Fitting an antibody Fv to Immunity protein 35

A binder at this site on Immunity protein 35 faced two kinds of chemistry side by side. Two helices offered nonpolar surface interspersed with charged and polar groups, while an adjoining loop presented acidic side chains and exposed backbone. Covering nonpolar surface is generally favorable, but burying a polar group carries a cost unless a new partner replaces the water it loses.

Target sequence: MSKLVKSAAELIAMARAELKAHDSDCPDGIEITILRNEGSWEFRTSADQATIARPGYPECVAMIVQIGDHLSKQYDVKD

Starting Fv: VH: EVQLVESGAEVKKPGSSVKVSCKASGGTSGIPTDSWVRQAPGQGLEWMGRIIPVIGSTRYAQKFQGRVTITADESTSTAYMELSSLRSEDTAVYYCARFVLSYGDRPIAYWGQGTTVTVSS VL: QSALTQPASVSGSLGQSVTISCTGTSSDMKDDAPVSWYQQHPGKAPNLMIYDSTRASGVSNRFSGSKSGNTASLTISGLQAEDEADYYCSSINSNNNRVFGGGTKLTVL

Predicted structure:
Amino acid sequence: MSKLVKSAAELIAMARAELKAHDSDCPDGIEITILRNEGSWEFRTSADQATIARPGYPECVAMIVQIGDHLSKQYDVKD
Amino acid sequence: EVQLVESGAEVKKPGSSVKVSCKASGGTSGIPTDSWVRQAPGQGLEWMGRIIPVIGSTRYAQKFQGRVTITADESTSTAYMELSSLRSEDTAVYYCARFVLSYGDRPIAYWGQGTTVTVSS
Amino acid sequence: QSALTQPASVSGSLGQSVTISCTGTSSDMKDDAPVSWYQQHPGKAPNLMIYDSTRASGVSNRFSGSKSGNTASLTISGLQAEDEADYYCSSINSNNNRVFGGGTKLTVL
């Protein structure tokens, strides 16, 4: 089964929209990028220590992981 | 399609607790949020809180903090809302709702039929 | 009082258009906060009509939503008898709690 293809920027925008739709308390300053691995991809997050210390950070990252697991089953990423 | 079925109506005394269940049948695409909204007779809608079942994250309206507990059991596709220390002002219809934002499609919300909770002495 | 202000009632004749307003403070309807609209017929559960200016699945294109500053608007064109209902707006406040407007009763004349 072939997957639809989306750009990295589109996939990241879709993730940020879904975070907002779940009323997530995501701190500003979480960068989201795509890491390609062996025929698939996943989201990669990075943030400075002040952002990591914010109360909403652990749940926000957990949601990003869940969203990425869902999207990677439906879409491939193009350069 | 998803269907949400809530537990039956309840009559409660002040000071007791009520636990309403909300069972989802059918599959969802994407990650759902399950919310609880109540409506007192002749009044508007009031948000109580929500759970994101896949990660177990809850959020409660400040008004209900300390009295409401929302849980989910993914193995049975059932969410629960428990309200303690009931007062006459808690007499209302209690709705569960499931929101899903499907990529490329329009947003979808599913609602239970409502559970009437009457608090009287 | 409700965090979001709606008119208590609006009316319109069959075939006409009506607009229902929803105004919040900057803390109750911040920039980029999505605004949702719900329709509720008597004795029934609410139904999602608009999320963040996008119509929900299955909703007629007679319904449209917009937002400018701290005011959101629901417009219903080509009014039909079945549009007679209560309408609620909803948004996310600065504490990330969902808040509802007080509701607007639409009467179709």

All structures and outcomes here were computed rather than measured, and experiments might show otherwise. Binder residues carry H: for the heavy chain or L: for the light chain, and target residues have no prefix. Numbering is sequential along each chain.

In the starting model, CDR-H1 and CDR-H2 met His22 and the helix bearing Met63 and Gln66, while CDR-H3 reached Met14 and Ala21. The light chain touched Lys20 and Ala21, and both chains made polar contacts with the acidic loop around Asp23. Each step was built on and compared with the reference, meaning the best design so far.

Step 1. H:Gly30Lys put a long, positive side chain in CDR-H1, where glycine had only grazed His70. The model marked this as probably a worse binder, and it was dropped. The lysine merely brushed Glu18, although H:Ile31 gained contact with His70 and H:Tyr103 with Ala13. The loop may have given up glycine's backbone freedom without receiving a salt bridge in return.

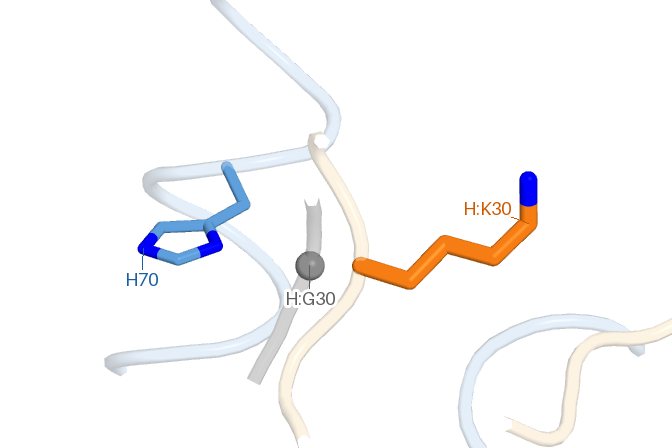
H:Gly30Lys beside target His70, with the old side chain in gray, the new one in orange and target residues in blue. Here and below, any dashes link polar atoms that lie close in one sampled model; the text follows the consensus of the predictions, so the two can differ.

Step 2. H:Tyr103Phe removed the hydroxyl from a CDR-H3 ring that had rested on Met14. The predicted verdict on binding was steady, so the reference stayed. The phenylalanine lay against Glu18, Ile67, His70 and Leu71 instead, and H:Ile52 lost contact with His22. The ring apparently exchanged one resting place for another of similar value.

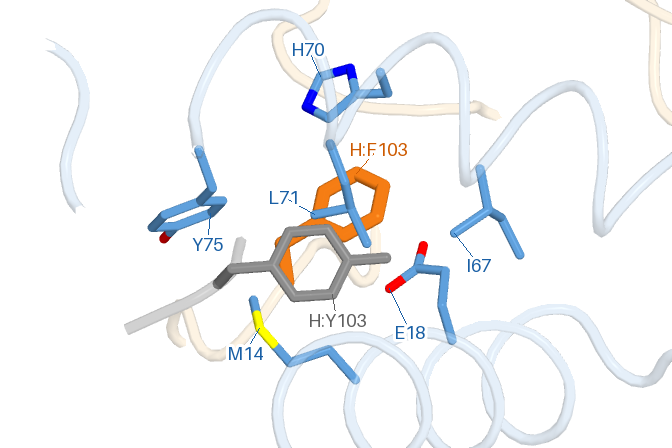
H:Tyr103Phe with target Met14, Glu18, Ile67, His70 and Leu71.

Step 3. H:Gly30Ala + H:Arg59Gly added a methyl group where glycine had skimmed His70 and removed a CDR-H2 arginine that had hydrogen-bonded to the Asp23 backbone. With the pair introduced, predicted affinity fell sharply, and neither mutation was kept. The model could not place the binder reliably, so there were no new contacts to interpret. Losing the arginine's bond was a plausible cause, but the two mutations were not separated.

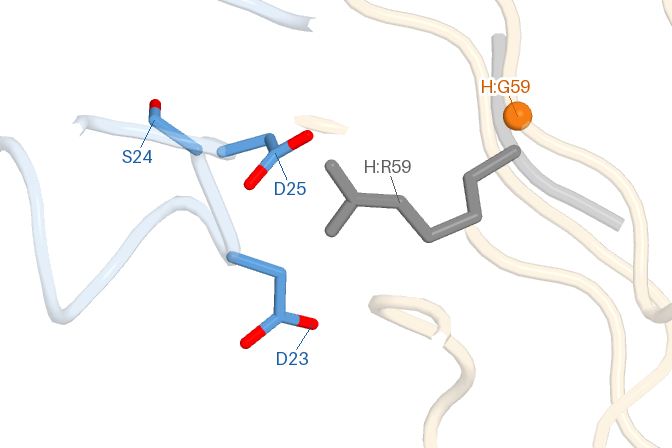
H:Arg59Gly with target Asp23, Ser24 and Asp25.

Step 4. H:Arg59Gly + L:Tyr51Asp removed the same arginine and put an acid in place of a framework tyrosine that had leaned on Ala21. In the predictions, this set underperformed the reference by a wide margin and was discarded. Again no dependable binding geometry emerged. The shared mutation cast suspicion on H:Arg59Gly, although its companion could have done damage each time.

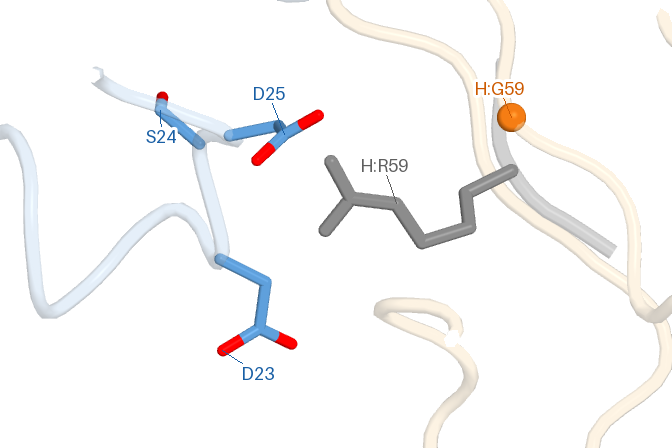
H:Arg59Gly near the target loop of Asp23, Ser24 and Asp25.

Step 5. H:Ile31Tyr enlarged a CDR-H1 residue that had nestled against His22, Gln66 and Ile67 while hydrogen-bonding to His22 through its backbone. The mutation undermined the modelled interaction, so isoleucine stayed. The tyrosine touched only His70, and the binder shifted. H:Pro32 and H:Thr33 settled against His22, H:Ile52 traded His22 for Glu59, H:Ile55 lost Met63, and H:Tyr103 lost Met14. The ring was probably too bulky for the space that isoleucine had filled.

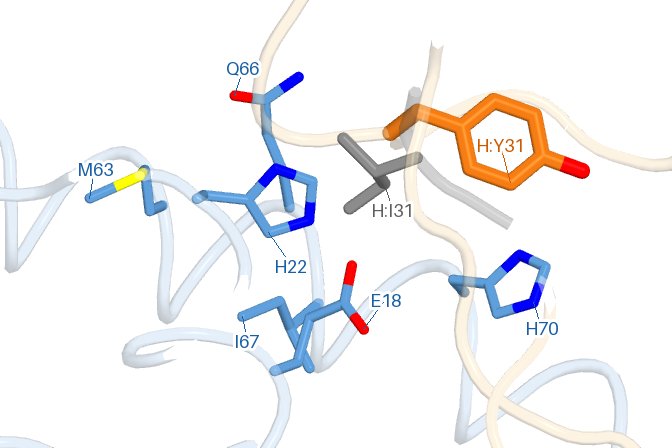
H:Ile31Tyr among target His22, Gln66, Ile67 and His70.

Step 6. L:Asp32Lys reversed the charge of a CDR-L1 residue whose backbone had hydrogen-bonded to Lys20. The bottom line was that predicted binding was essentially unaffected, and the reference stood. Lysine made the same bond. Because that contact used the binder's main chain, the identity of the side chain probably mattered little.

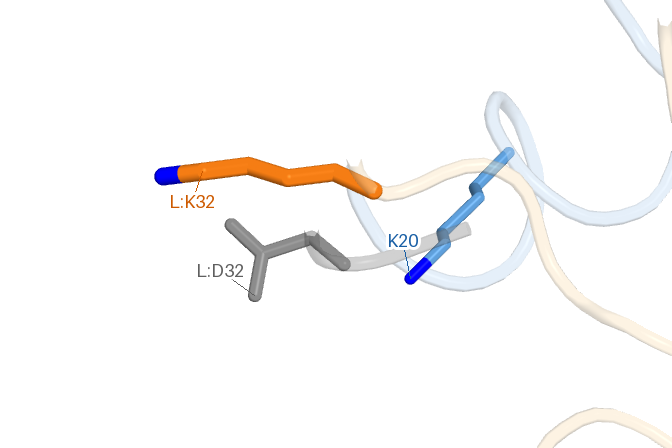
L:Asp32Lys beside target Lys20.

Step 7. H:Arg50Trp placed a broad aromatic ring in CDR-H2, where arginine had hydrogen-bonded to the backbone of His22 and Asp23. The model rated it as probably a far worse binder, and arginine was retained. Tryptophan lay against His22 but made neither bond. Ring packing seemed a poor substitute for arginine's reach and its several hydrogen-bond donors.

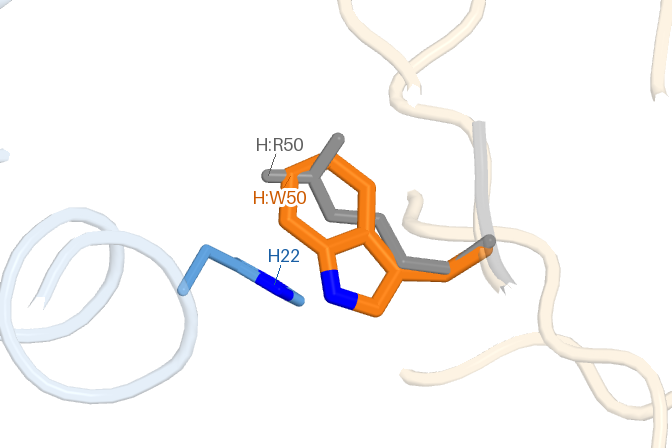
H:Arg50Trp near target His22, with the old binder laid onto the new pose.

Step 8. H:Leu101Phe made an aromatic residue of a CDR-H3 leucine that had touched Ala21. The computed verdict was improved binding, and this design became the reference. Phenylalanine kept Ala21 and extended to Ala17 and Glu18, while H:Ile52 lost contact with His22. Alanines one helical turn apart leave a low, nonpolar patch, which a flat ring probably covered better than leucine had.

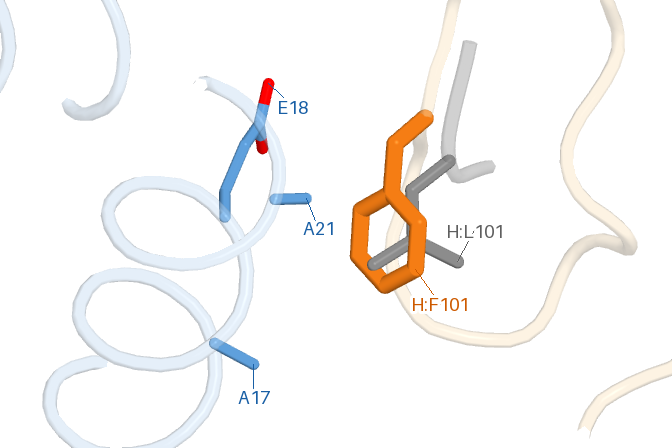
H:Leu101Phe with target Ala17, Glu18 and Ala21.

Step 9. H:Phe99Leu made the opposite exchange nearby, at a CDR-H3 ring that rested on Ala21 in the reference. With leucine introduced, predicted affinity fell, and the mutation was dropped. Leucine still touched Ala21, so the contacts alone did not explain the loss. The ring may have filled the space more fully or supported the shape of the loop.

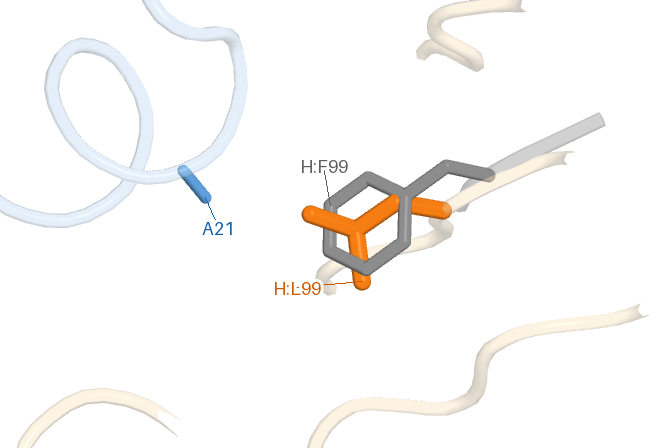
H:Phe99Leu beside target Ala21.

Step 10. H:Arg50Thr + H:Ile55Leu altered two CDR-H2 residues. The arginine by now formed a salt bridge with Glu59, and the isoleucine lay across Ala62, Met63 and Gln66. The pair was predicted to underperform the reference badly and was set aside. Threonine found no lasting partner, and leucine kept Met63 and Gln66 but lost Ala62. H:Arg59 gained packing against Asp23, but H:Phe99 lost Ala21, H:Phe101 lost Glu18, and L:Asp32 lost its bond to Lys20. Step 7 made the missing arginine the likelier cause, though leucine may have contributed.

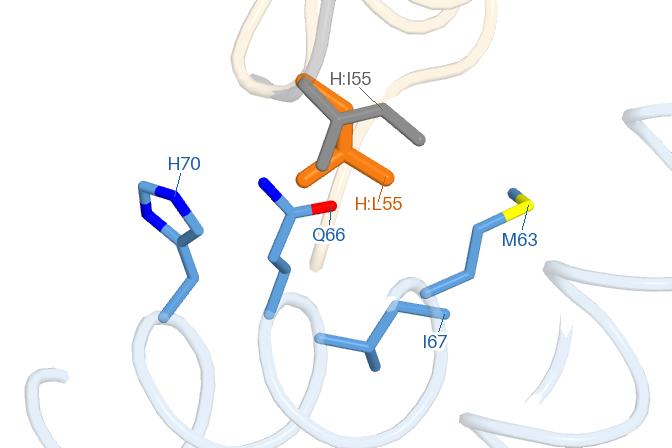
H:Ile55Leu with target Met63, Gln66, Ile67 and His70, the old binder being laid onto the new pose.

Step 11. H:Tyr103Phe was tried with H:Phe101 present, at a tyrosine that now touched both Met14 and Ala17. The mutation left the predicted strength of the interaction largely undisturbed and was not adopted. The ring again moved to Glu18, Ile67, His70 and Leu71. L:Asn96 gained packing against Asp25, while H:Phe99 lost Ala21 and H:Phe101 lost Glu18. The gains and losses appeared to cancel.

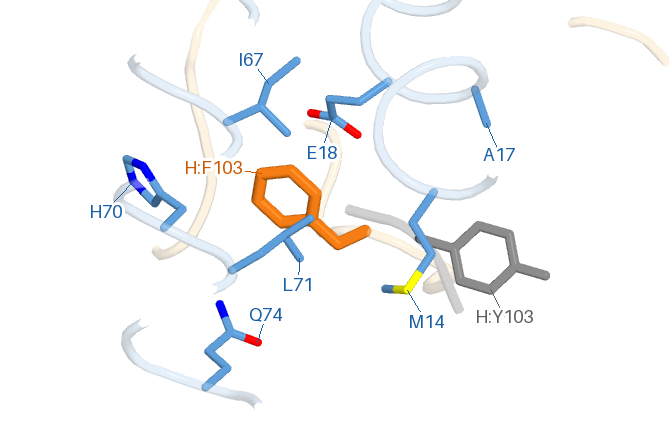
H:Tyr103Phe with target Met14, Ala17, Glu18, Ile67, His70 and Leu71.

Step 12. H:Val54Gly removed a CDR-H2 side chain that had pressed against Gln66. The upshot was poorer predicted binding, so valine stayed. Glycine scarcely reached Gln66, and a new hydrogen bond from L:Tyr51 to the Lys20 backbone did not make up the difference. Lost packing, a more flexible loop or both could have been responsible.

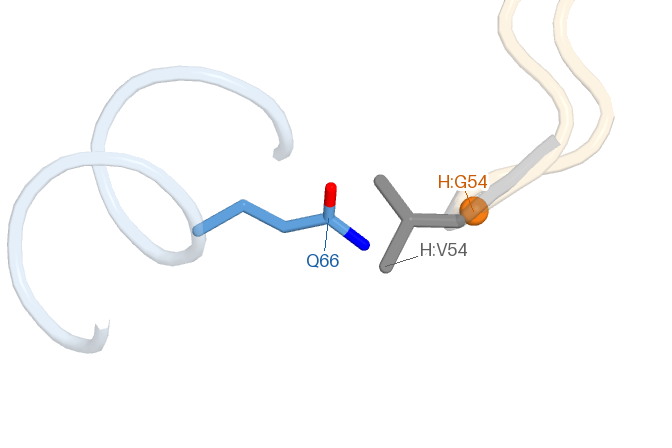
H:Val54Gly beside target Gln66.

Step 13. L:Asp31Glu + L:Ile92Leu lengthened a CDR-L1 acid that had no stable target contact and reshaped a CDR-L3 residue lying against Asp23. The model marked this as probably a better binder, and both mutations entered the reference. Glutamate likewise found no partner, and leucine still touched Asp23. Elsewhere, L:Asp52 gained a salt bridge with Lys20 and L:Asn96 gained packing against Asp25. The benefit may have come from a resettling of the light chain, and neither mutation could be credited alone.

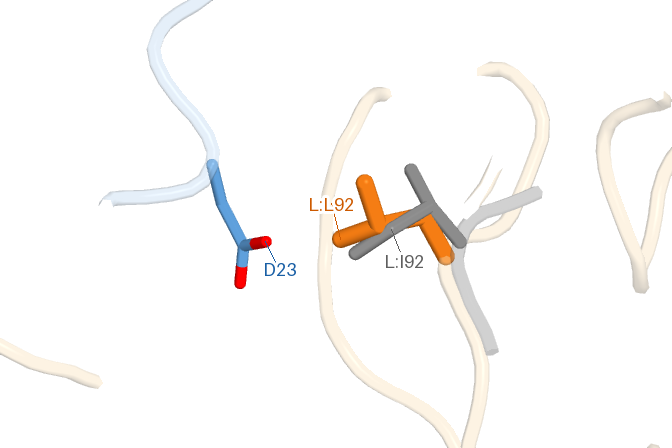
L:Ile92Leu beside target Asp23.

Step 14. L:Pro34Tyr put an aromatic side chain in CDR-L1, where proline had sat against Lys20. The predicted verdict was improved binding, and the mutation was carried forward. Tyrosine covered both Lys20 and Ala21, although the L:Asp52 salt bridge disappeared and H:Ile31 lost its packing against His22. The ring probably suited the hydrocarbon stem of lysine and the methyl of alanine well enough to outweigh those losses.

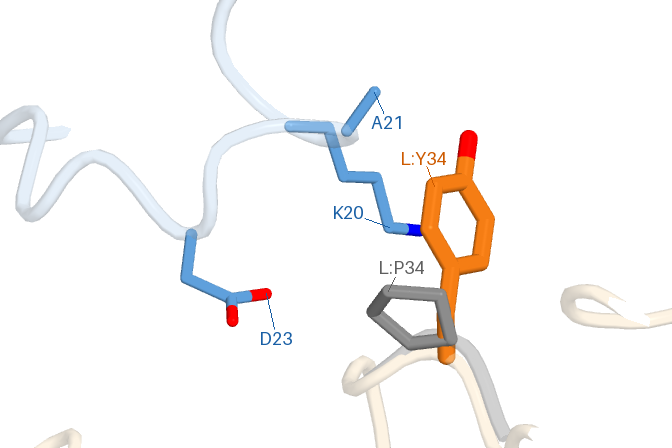
L:Pro34Tyr with target Lys20, Ala21 and Asp23.

Step 15. H:Tyr103Phe was tested alongside the altered light chain, with the tyrosine still on Met14 and Ala17. With the hydroxyl removed, predicted affinity held about steady, and the reference was unchanged. Phenylalanine met Glu18, Ile67, His70 and Leu71, and its backbone hydrogen-bonded to Glu18. H:Ile31 regained packing against His22, but H:Phe99 lost Ala21 and H:Phe101 lost Ala17 and Glu18. The ring seemed to win its new contacts at its neighbors' expense.

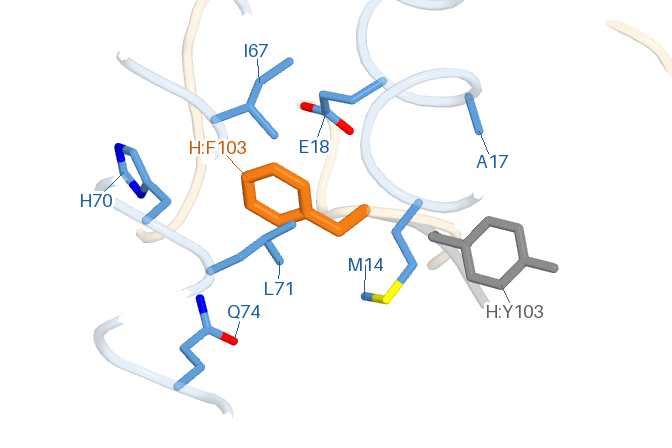
H:Tyr103Phe amid target Met14, Ala17, Glu18, Ile67, His70 and Leu71.

Step 16. H:Val54Ala trimmed the valine lying against Gln66 to a single methyl group. On balance, computed binding was about the same, and valine was retained. Alanine preserved the Gln66 contact. Together with step 12, this suggested that one side-chain carbon was enough, whether to touch the target or to restrain the loop.

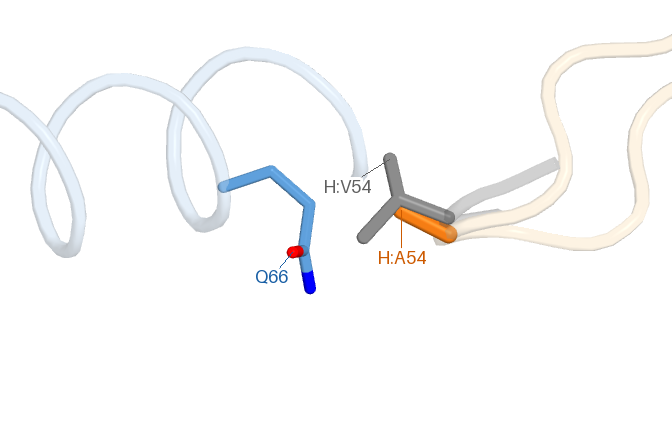
H:Val54Ala beside target Gln66.

The best design overall was the reference from step 14, carrying H:Leu101Phe + L:Asp31Glu + L:Pro34Tyr + L:Ile92Leu. It was predicted to bind far better than the starting Fv, and its interface was modelled with confidence.

Final Fv: VH: EVQLVESGAEVKKPGSSVKVSCKASGGTSGIPTDSWVRQAPGQGLEWMGRIIPVIGSTRYAQKFQGRVTITADESTSTAYMELSSLRSEDTAVYYCARFVFSYGDRPIAYWGQGTTVTVSS VL: QSALTQPASVSGSLGQSVTISCTGTSSDMKEDAYVSWYQQHPGKAPNLMIYDSTRASGVSNRFSGSKSGNTASLTISGLQAEDEADYYCSSLNSNNNRVFGGGTKLTVL

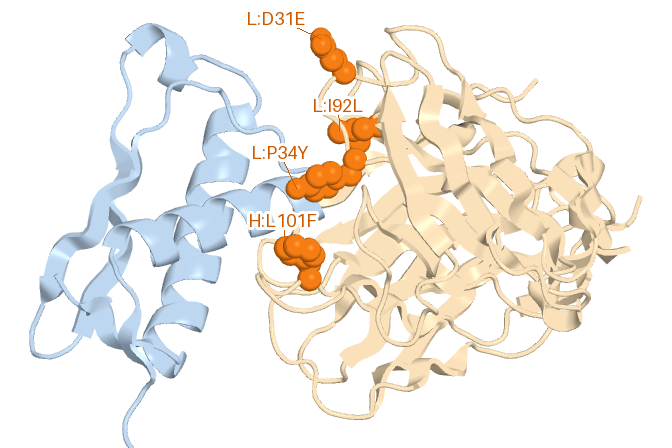
The whole final complex, with the target in pale blue, the binder in pale orange and the side chains that differ from the start as orange spheres.

On this target, the predictions favored aromatic cover over the helical patch of Ala17, Lys20 and Ala21. Phenylalanine did better than leucine at both H:99 and H:101, and tyrosine did better than proline at L:34, with L:Tyr51 also bordering Ala21. At H:103, tyrosine and phenylalanine served about equally, so touching more target residues did not by itself improve predicted binding.

Around Glu59 and the acidic loop, the predictions favored positive charge and hydrogen-bond donors. In the final model, H:Arg50 and H:Arg59 formed salt bridges with Glu59, and H:Ser57 hydrogen-bonded to it. H:Arg59 and L:Arg98 held Asp23, L:Asn96 bonded to Asp25, and H:Thr33 bonded to His22. Among these, only H:Arg50 was tested alone. L:Leu92 beside Asp23 was favored in combination with L:Glu31.

Along the helix bearing Met63, Gln66 and Ile67, the preferred models used aliphatic side chains: isoleucine at H:31 and H:55, and valine or alanine at H:54. The predictions argued against tyrosine at H:31, glycine at H:54 and lysine at H:30. Their strongest warning concerned H:Arg50 and H:Arg59, since every design lacking either one was predicted to be far worse.